The target was urease subunit gamma, a small subunit of the enzyme that hydrolyses urea.

Target sequence: MELTPREKDKLLLFTAALLAERRLARGLKLNYPEAVALISAAVLEGARDGRTVAELMSLGREVLTREQVMPGIAEMLHDVQVEATFPDGTKLVTVHDPIV

The starting design was a helical minibinder of 81 residues: SRREEALKVLEQLAELAEEIEKIIRAVLGPEIARIFREHVNEYFEEAAEMVKNGASAQELIDAFQDMQIDANAEIRKKLAQ

Backbone model:
């Protein structure tokens, strides 16, 4: 097995999320890929912390507010899908309408 | 073989770690990049032992993800000072 582009992108999400947090701390609004990265990383960290799929679907909707993203991003972001590893296997977590 | 796959994945993870460090250094500065680099160094020391004990490529990738989470937690604390 080797690192695929998809796996590299998944690992890069943590760095992108760290940078997005820095932008929020500076009072800046996030663009589309920054918002996706922050939500995705929160789900991945929660899975490592032992949360269930159901908890992560709910947690993913608590990560960002409309005020934290550029105009239009909340309406563009219908689903964020994250493949996370749990004690009983790898599962797809889908956060629907993550910015309310 | 499993061992050959593991060593190839470690080479790819080392390349990825260098790219991440460059990004962190460029955006957050050399002190923060050093924190990341120290976590990476500890990971590769541990990864060498994991390979000796028969770890799979996926186990090495999962451990790398865990290292990133831990490194980012330390970086967040440093940035909050």
């Amino acid at each position: 097995m080797e690192l695929t582009p998809r796996e590299k992108d998944k690992l890069l999400l943590f760095t992108a999320a760290l940078l997005a947090e820095r932008r929020l701390a500076r009072g800046l609004k996030l663009n589309y890929p920054e918002a996706v990265a922050l939500i995705s990383a929160a789900v991945l960290e929660g899975a490592r912390d032992g949360r269930t799929v159901a908890e992560l679907m709910s947690l993913g909707r608590e990560v960002l507010t409309r005020e934290q993203v550029m105009p239009g991003i909340a309406e563009m972001l219908h689903d964020v899908q994250v493949e996370a590893t749990f004690p009983d296997g790898t599962k797809l977590v889908t956060v629907h309408d993550p910015i309310v | 073989s499993r061992r050959e796959e593991a060593l190839k994945v470690l080479e790819q993870l080392a390349e990825l770690a260098e790219e991440i460090e460059k990004i962190i250094r460029a955006v957050l500065g050399p002190e923060i990049a050093r924190i990341f680099r120290e976590h990476v160094n500890e990971y590769f020391e541990e990864a060498a032992e994991m390979v000796k004990n028969g770890a799979s490529a996926q186990e090495l990738i999962d451990a790398f993800q865990d290292m990133q989470i831990d490194a980012n937690a330390e970086i967040r604390k440093k940035l909050a000072q």

The site ran from the target's N-terminal loop (Met1, Glu2, Leu3) along a largely hydrophobic helical face (Leu11, Leu12, Phe14, Thr15, Leu18, Leu19) to a charged edge (Glu21, Arg22, Glu45, Arg48). The binder met it with its first and third helices. Each mutant was compared with its parent, the best design up to that point. All structures and binding effects were computed rather than measured, and may be mistaken.

The Gln12Glu/Ile69Phe mutant was predicted to bind less strongly than the parent. Glu12, on the binder's first helix, kept glutamine's hydrogen bond to the backbone of target Leu3 but brought a negative charge near target Glu2. On the third helix, Phe69 lay against target Phe14, Glu45 and Arg48, as isoleucine had. However, binder Asp70 lost its salt bridge to target Arg48, and binder Asn72 its hydrogen bond to the backbone of target Phe14, so the larger ring may have disturbed its neighbours.

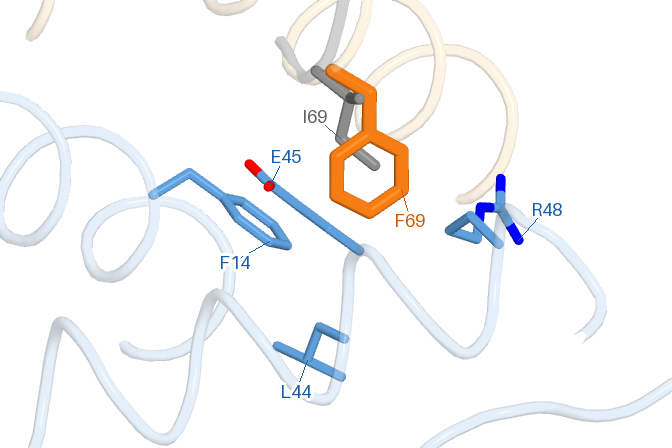
Ile69Phe is shown with the old side chain gray, the new one orange, and target Phe14, Leu44, Glu45 and Arg48 blue. Here and below, any dashes link polar atoms that lie close in one sampled model; the text goes by what most predictions agree on, which may be fewer bonds.

Gln12Glu/Ile69Ala weakened predicted binding. Glu12 again sat near target Glu2, while the short Ala69 gave up target Phe14 and Glu45 and only grazed Arg48. The salt bridge from binder Asp70 also disappeared. Lost packing was a plausible cost, though it could not be separated from the effect of Glu12.

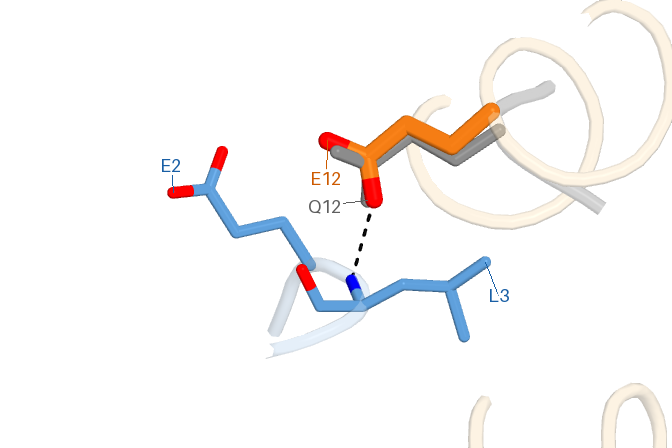
Gln12Glu is shown beside target Glu2 and Leu3.

In the model, Val9Arg/Leu28Ile rendered the binder less sticky toward the target. Both positions lay on the first helix. Val9 had merely brushed target Met1, whereas Arg9 reached target Leu3 and formed a salt bridge with Glu7. Against that, Ile28 kept target Leu18 and Leu19 but lost Arg22, and binder Gln12 moved its backbone hydrogen bond from target Leu3 to Met1. A new salt bridge need not repay what shifts around it.

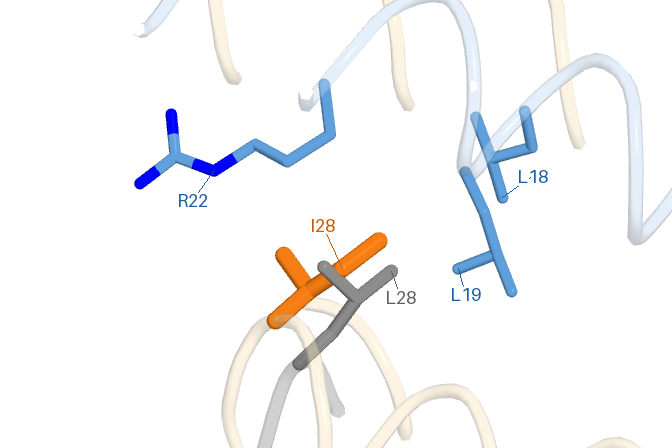
Leu28Ile is shown with target Leu18, Leu19 and Arg22.

Ile24Asn/Leu79Asp was expected to leave the binder less able to bind. Binder Ile24 and Leu79 had only skimmed target Thr15 and Arg22, respectively, and the mutant could not be placed reliably, so contacts explained little. Asparagine and aspartate are poor helix formers and may have unsettled the binder itself.

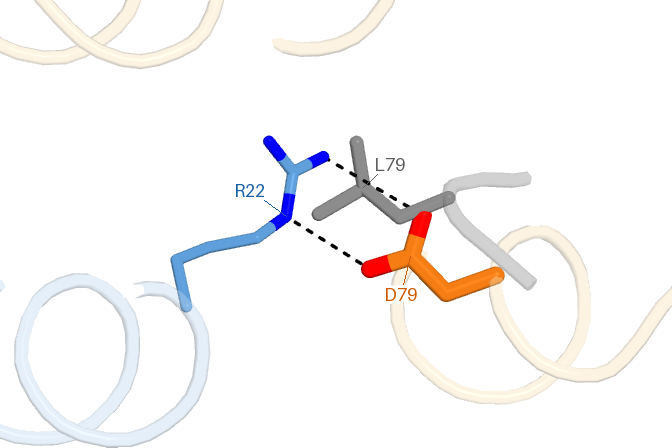
Leu79Asp is shown near target Arg22.

The Ala47Gly/Gln68Leu mutant was computed to bind more strongly than the parent and took its place. Position 47, on the second helix, had no lasting target contact before or after. On the third helix, Gln68 had hydrogen-bonded to the backbone of target Leu11 and rested on Phe14. Leu68 packed against both, and binder Gln65 also gained contact with target Leu11. A nonpolar side chain probably suited this greasy patch, although neither mutation was tested alone.

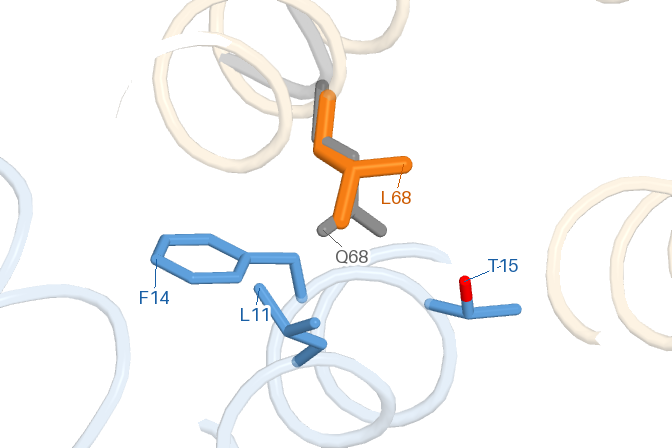
Gln68Leu is shown with target Leu11, Phe14 and Thr15.

Ile69Arg/Arg76Glu greatly weakened modelled binding, and no dependable complex emerged. In the parent, Ile69 touched target Arg48, and Arg76 formed salt bridges with target Glu21 and Glu45. The mutations would have set positive beside positive and negative beside negative, a likely source of repulsion.

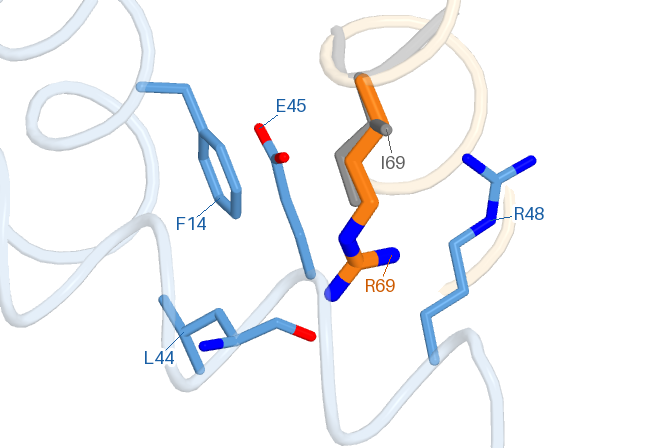
Ile69Arg is laid onto the parent's pose beside target Phe14, Leu44, Glu45 and Arg48.

Ile69Ser/Asn72Leu made the binder far less sticky in the prediction, with its placement uncertain. Serine offered little to replace isoleucine's packing on target Phe14. Asn72 had touched target Leu18 and hydrogen-bonded to the backbone of Phe14, a bond that leucine's side chain cannot make. Either loss could have mattered.

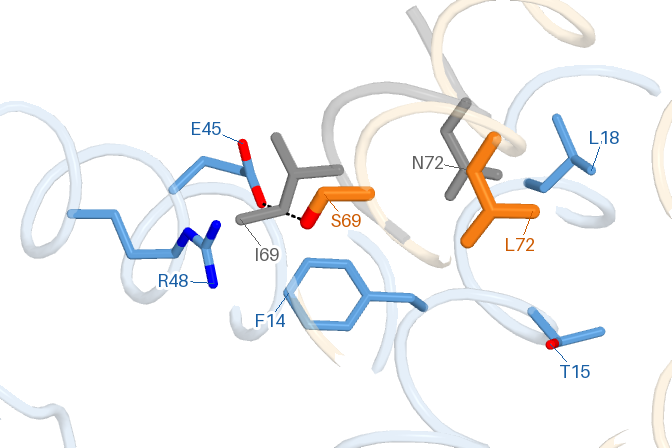
Asn72Leu and Ile69Ser are shown with target Phe14, Thr15, Leu18, Glu45 and Arg48.

Val27Trp/Ile69Trp was predicted to leave the binder much less able to bind. Trp27, on the first helix, kept valine's contact with target Leu19, and Trp69 kept isoleucine's partners while adding target Leu44. The contacts did not explain the drop, though the bulky rings may have fitted poorly.

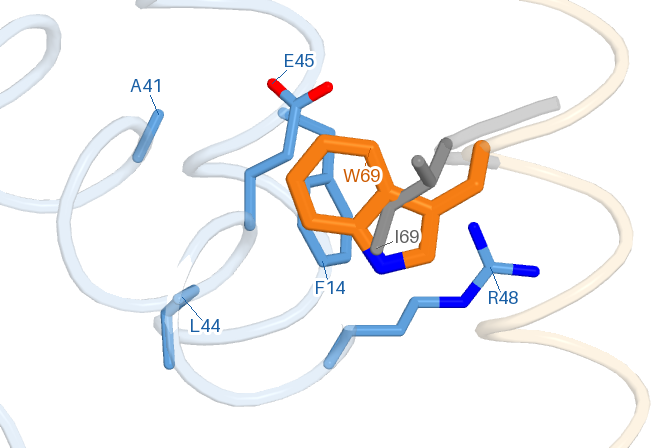
Ile69Trp is shown among target Phe14, Ala41, Leu44, Glu45 and Arg48.

The Glu5Lys/Lys52Glu mutant was modelled as binding more strongly, and it became the parent. Binder residue 5 only grazed target Met1 in either form, residue 52 made no steady contact, and binder Lys8 lost a salt bridge to target Glu2. Direct contacts thus gave no explanation. A longer-range attraction between Lys5 and target Glu2 was one possibility.

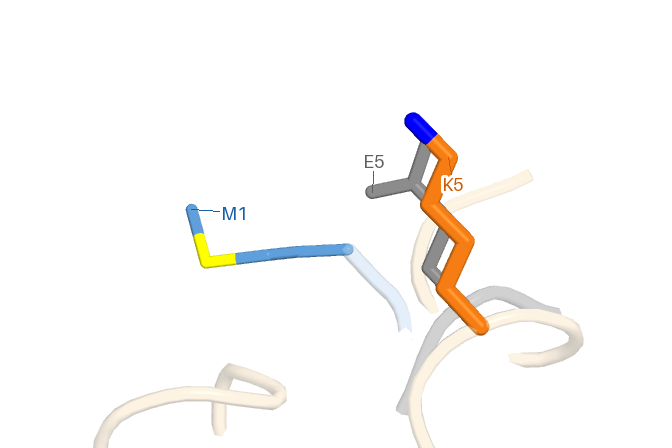
Glu5Lys is shown near target Met1.

Leu13Phe/Ile61Met sharply weakened predicted binding and left no trustworthy bound structure. Binder Leu13 and Ile61 had converged on target Leu3 from the first and third helices. That junction may have had little room for a ring or a longer side chain.

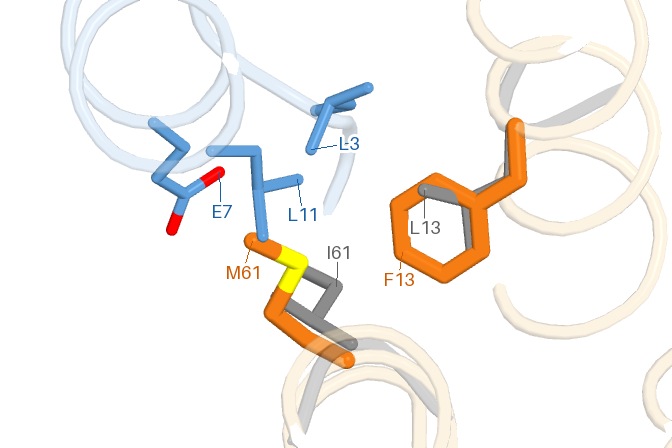
Ile61Met and Leu13Phe are laid onto the parent's pose with target Leu3, Glu7 and Leu11.

Gln12Glu/Val27Ala rendered the binder stickier in the model, and both mutations were carried forward. Glu12 kept glutamine's hold on target Leu3, added packing on Met1 and hydrogen-bonded to the backbone of Glu2. Binder Lys5 and Lys8 now lay against target Glu2, and Ala27 still reached target Leu19. Gln12Glu had earlier appeared in losing mutants, but those also altered binder Ile69 and lacked Lys5, whose charge may have made another acid tolerable here. A mutation in a losing pair can therefore deserve another look.

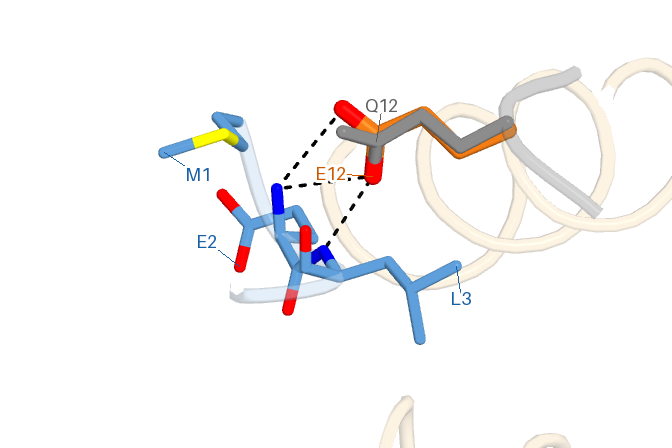
Gln12Glu is shown with target Met1, Glu2 and Leu3.

Leu13Phe/Ala27Phe was expected to leave the binder far less able to bind. The parent's residues had touched target Leu3 and Leu19, respectively, and the mutant found no reliable position. This repeated the trouble seen with Phe13, although the ring at 27 could also have contributed.

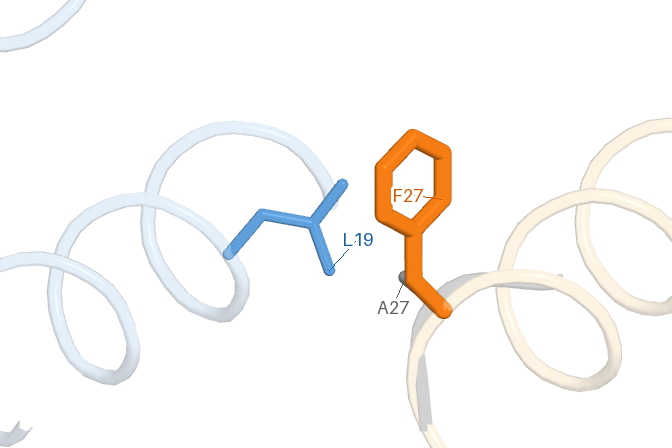
Ala27Phe is laid onto the parent's pose beside target Leu19.

The Glu12Asn/Ile61Leu mutant was predicted to bind far less strongly than the parent. Leu61 preserved the contact with target Leu3, but Asn12 only skimmed the target's N-terminal loop and made none of glutamate's backbone hydrogen bonds. Binder Lys5 and Val9 also lost touch with target Glu2. Asparagine was perhaps too short to hold the loop.

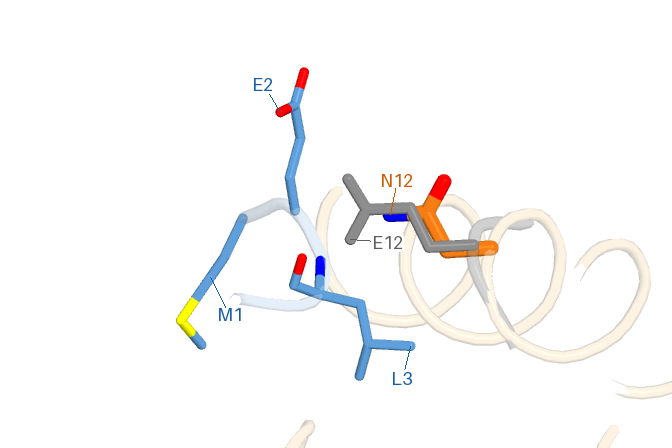
Glu12Asn is shown with target Met1, Glu2 and Leu3.

Lys5Asn/Arg76Trp greatly weakened computed binding, leaving the complex ill defined. Lys5 had rested on target Glu2, and Arg76 had paired with target Glu21 and Glu45. Removing positive charge opposite acids at both ends of the site was a likely cause.

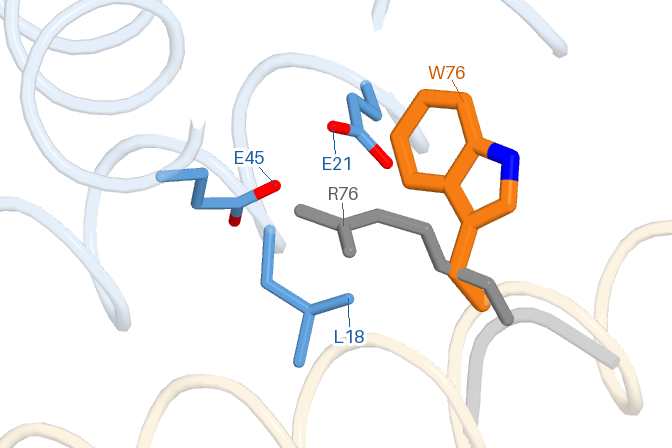
Arg76Trp is laid onto the parent's pose with target Leu18, Glu21 and Glu45.

In the prediction, Ala27Phe/Asn72Met made the binder much less sticky. Phe27 still touched target Leu19, and Met72 packed against target Phe14 and Leu18, but asparagine's hydrogen bond to the Phe14 backbone was gone. Hydrophobic contact may have been a poor substitute for that bond, though bulk at 27 was again a competing explanation.

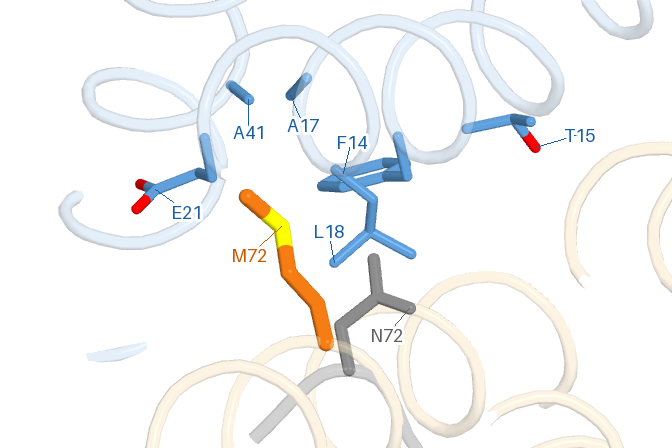
Asn72Met is shown amid target residues including Phe14, Thr15, Leu18 and Glu21.

Ile20Gln/Asp70Tyr was predicted to leave the binder about as able to bind as before, so the parent was kept. On the first helix, Ile20 had packed against target Leu12 and Thr15, whereas Gln20 hydrogen-bonded to target Thr15 and the backbone of Leu11. Binder Ile23 and Ile24 also settled against target Thr15. Tyr70 lost aspartate's salt bridge to target Arg48 and found no steady partner. Gains and losses may have cancelled, or both mutations may have mattered little.

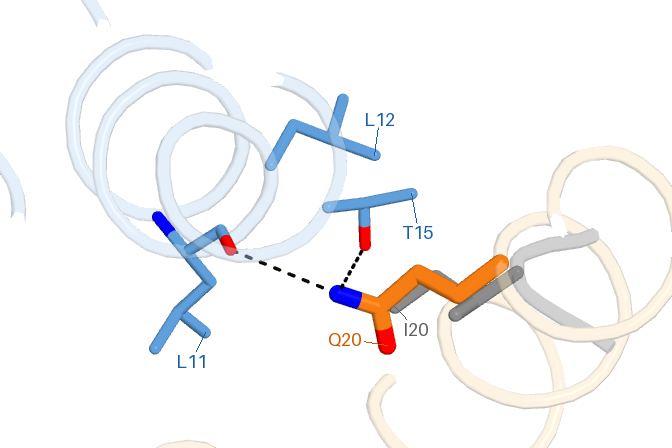
Ile20Gln is shown with target Leu11, Leu12 and Thr15.

The Leu16Tyr/Asp66Glu mutant was computed to bind far less strongly than the parent and could not be positioned with confidence. Leu16, on the first helix, had nestled among target Lys8, Leu11 and Leu12, where tyrosine may have been too large. Glu66 kept aspartate's charge, but its extra length could have disturbed the salt bridge to target Arg48.

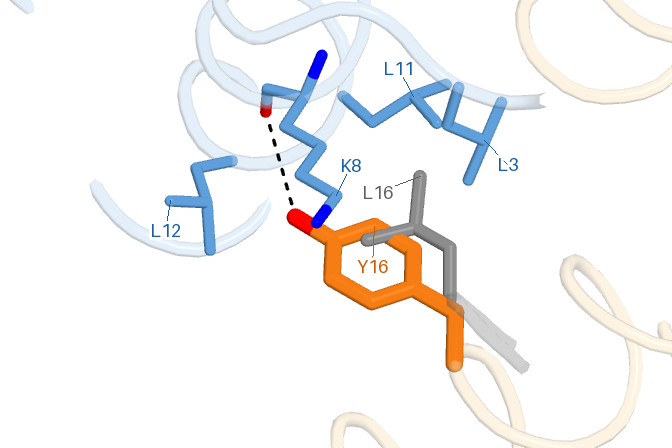
Leu16Tyr is shown among target Leu3, Lys8, Leu11 and Leu12.

Glu12Ala/Ala27Ile weakened predicted binding. Ile27 maintained the contact with target Leu19. Ala12 still touched target Leu3 but lost Met1 and the backbone hydrogen bonds, while binder Lys5 parted from target Glu2. This again suggested that holding the loop took a long polar side chain.

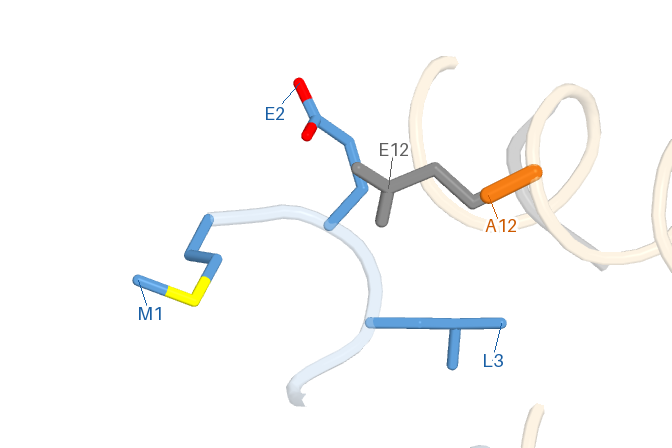
Glu12Ala is shown with target Met1, Glu2 and Leu3.

Lys5Glu/Leu16Tyr rendered the binder far less sticky in the model, with no reliable bound arrangement. Glu5 put an acid where lysine had touched target Glu2, and Tyr16 again replaced the leucine beside target Leu11 and Leu12. Both Tyr16 mutants fared badly, which pointed to crowding without proving it.

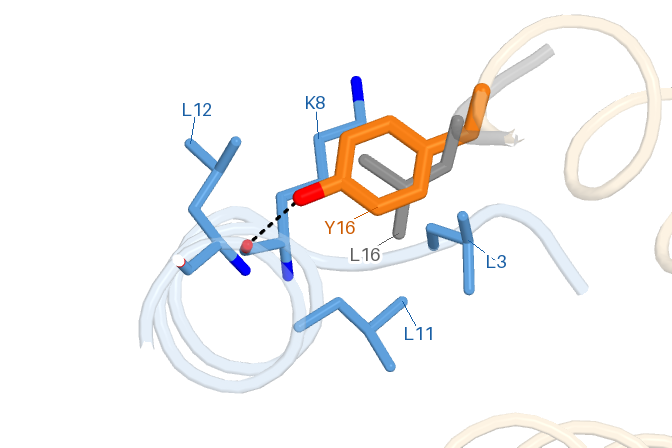
Leu16Tyr is shown beside target Leu3, Lys8, Leu11 and Leu12.

The best design overall was Glu5Lys/Gln12Glu/Val27Ala/Ala47Gly/Lys52Glu/Gln68Leu. It was predicted to bind far better than the starting design, with a confidently modelled interface.

Final sequence: SRREKALKVLEELAELAEEIEKIIRAALGPEIARIFREHVNEYFEEGAEMVENGASAQELIDAFQDMLIDANAEIRKKLAQ

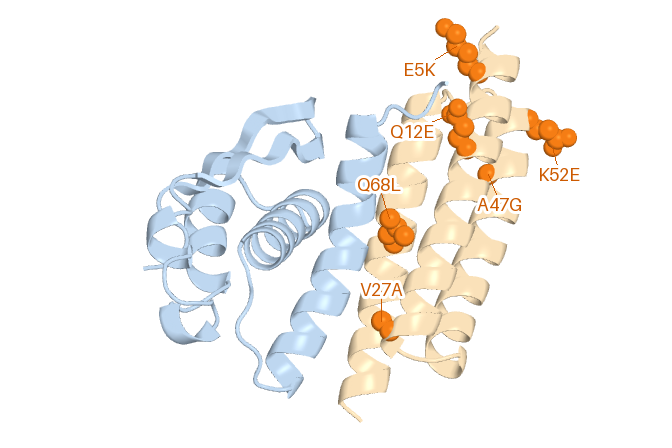
The final complex is shown with the target pale blue, the binder pale orange and the side chains that differ from the start as orange spheres.

Because mutations came in pairs, the preferences at single positions remained inferences. The predictions favored a hydrophobic centre of closely fitting side chains: binder Leu13 and Ile61 on target Leu3, binder Leu16, Phe64 and Leu68 around target Leu11, binder Leu68 and Ile69 on target Phe14, and binder Leu28 and Ile75 on target Leu18. Alanine at binder position 27 was enough to meet target Leu19.

Around that centre, they favored polar side chains able to reach the target's backbone, with binder Glu12 at the N-terminal loop and binder Asn72 at target Phe14. They also favored complementary charges: binder Lys5 near target Glu2, binder Arg76 against target Glu21 and Glu45, and binder Asp66 against target Arg48. Binder positions 20 and 70 tolerated a joint change. The predictions argued against aromatic rings at binder positions 13, 16, 27 and 69, short side chains at 12 or 69, positive charge at 69, hydrophobic replacements at 72, and loss of the positive charge at 5 or 76.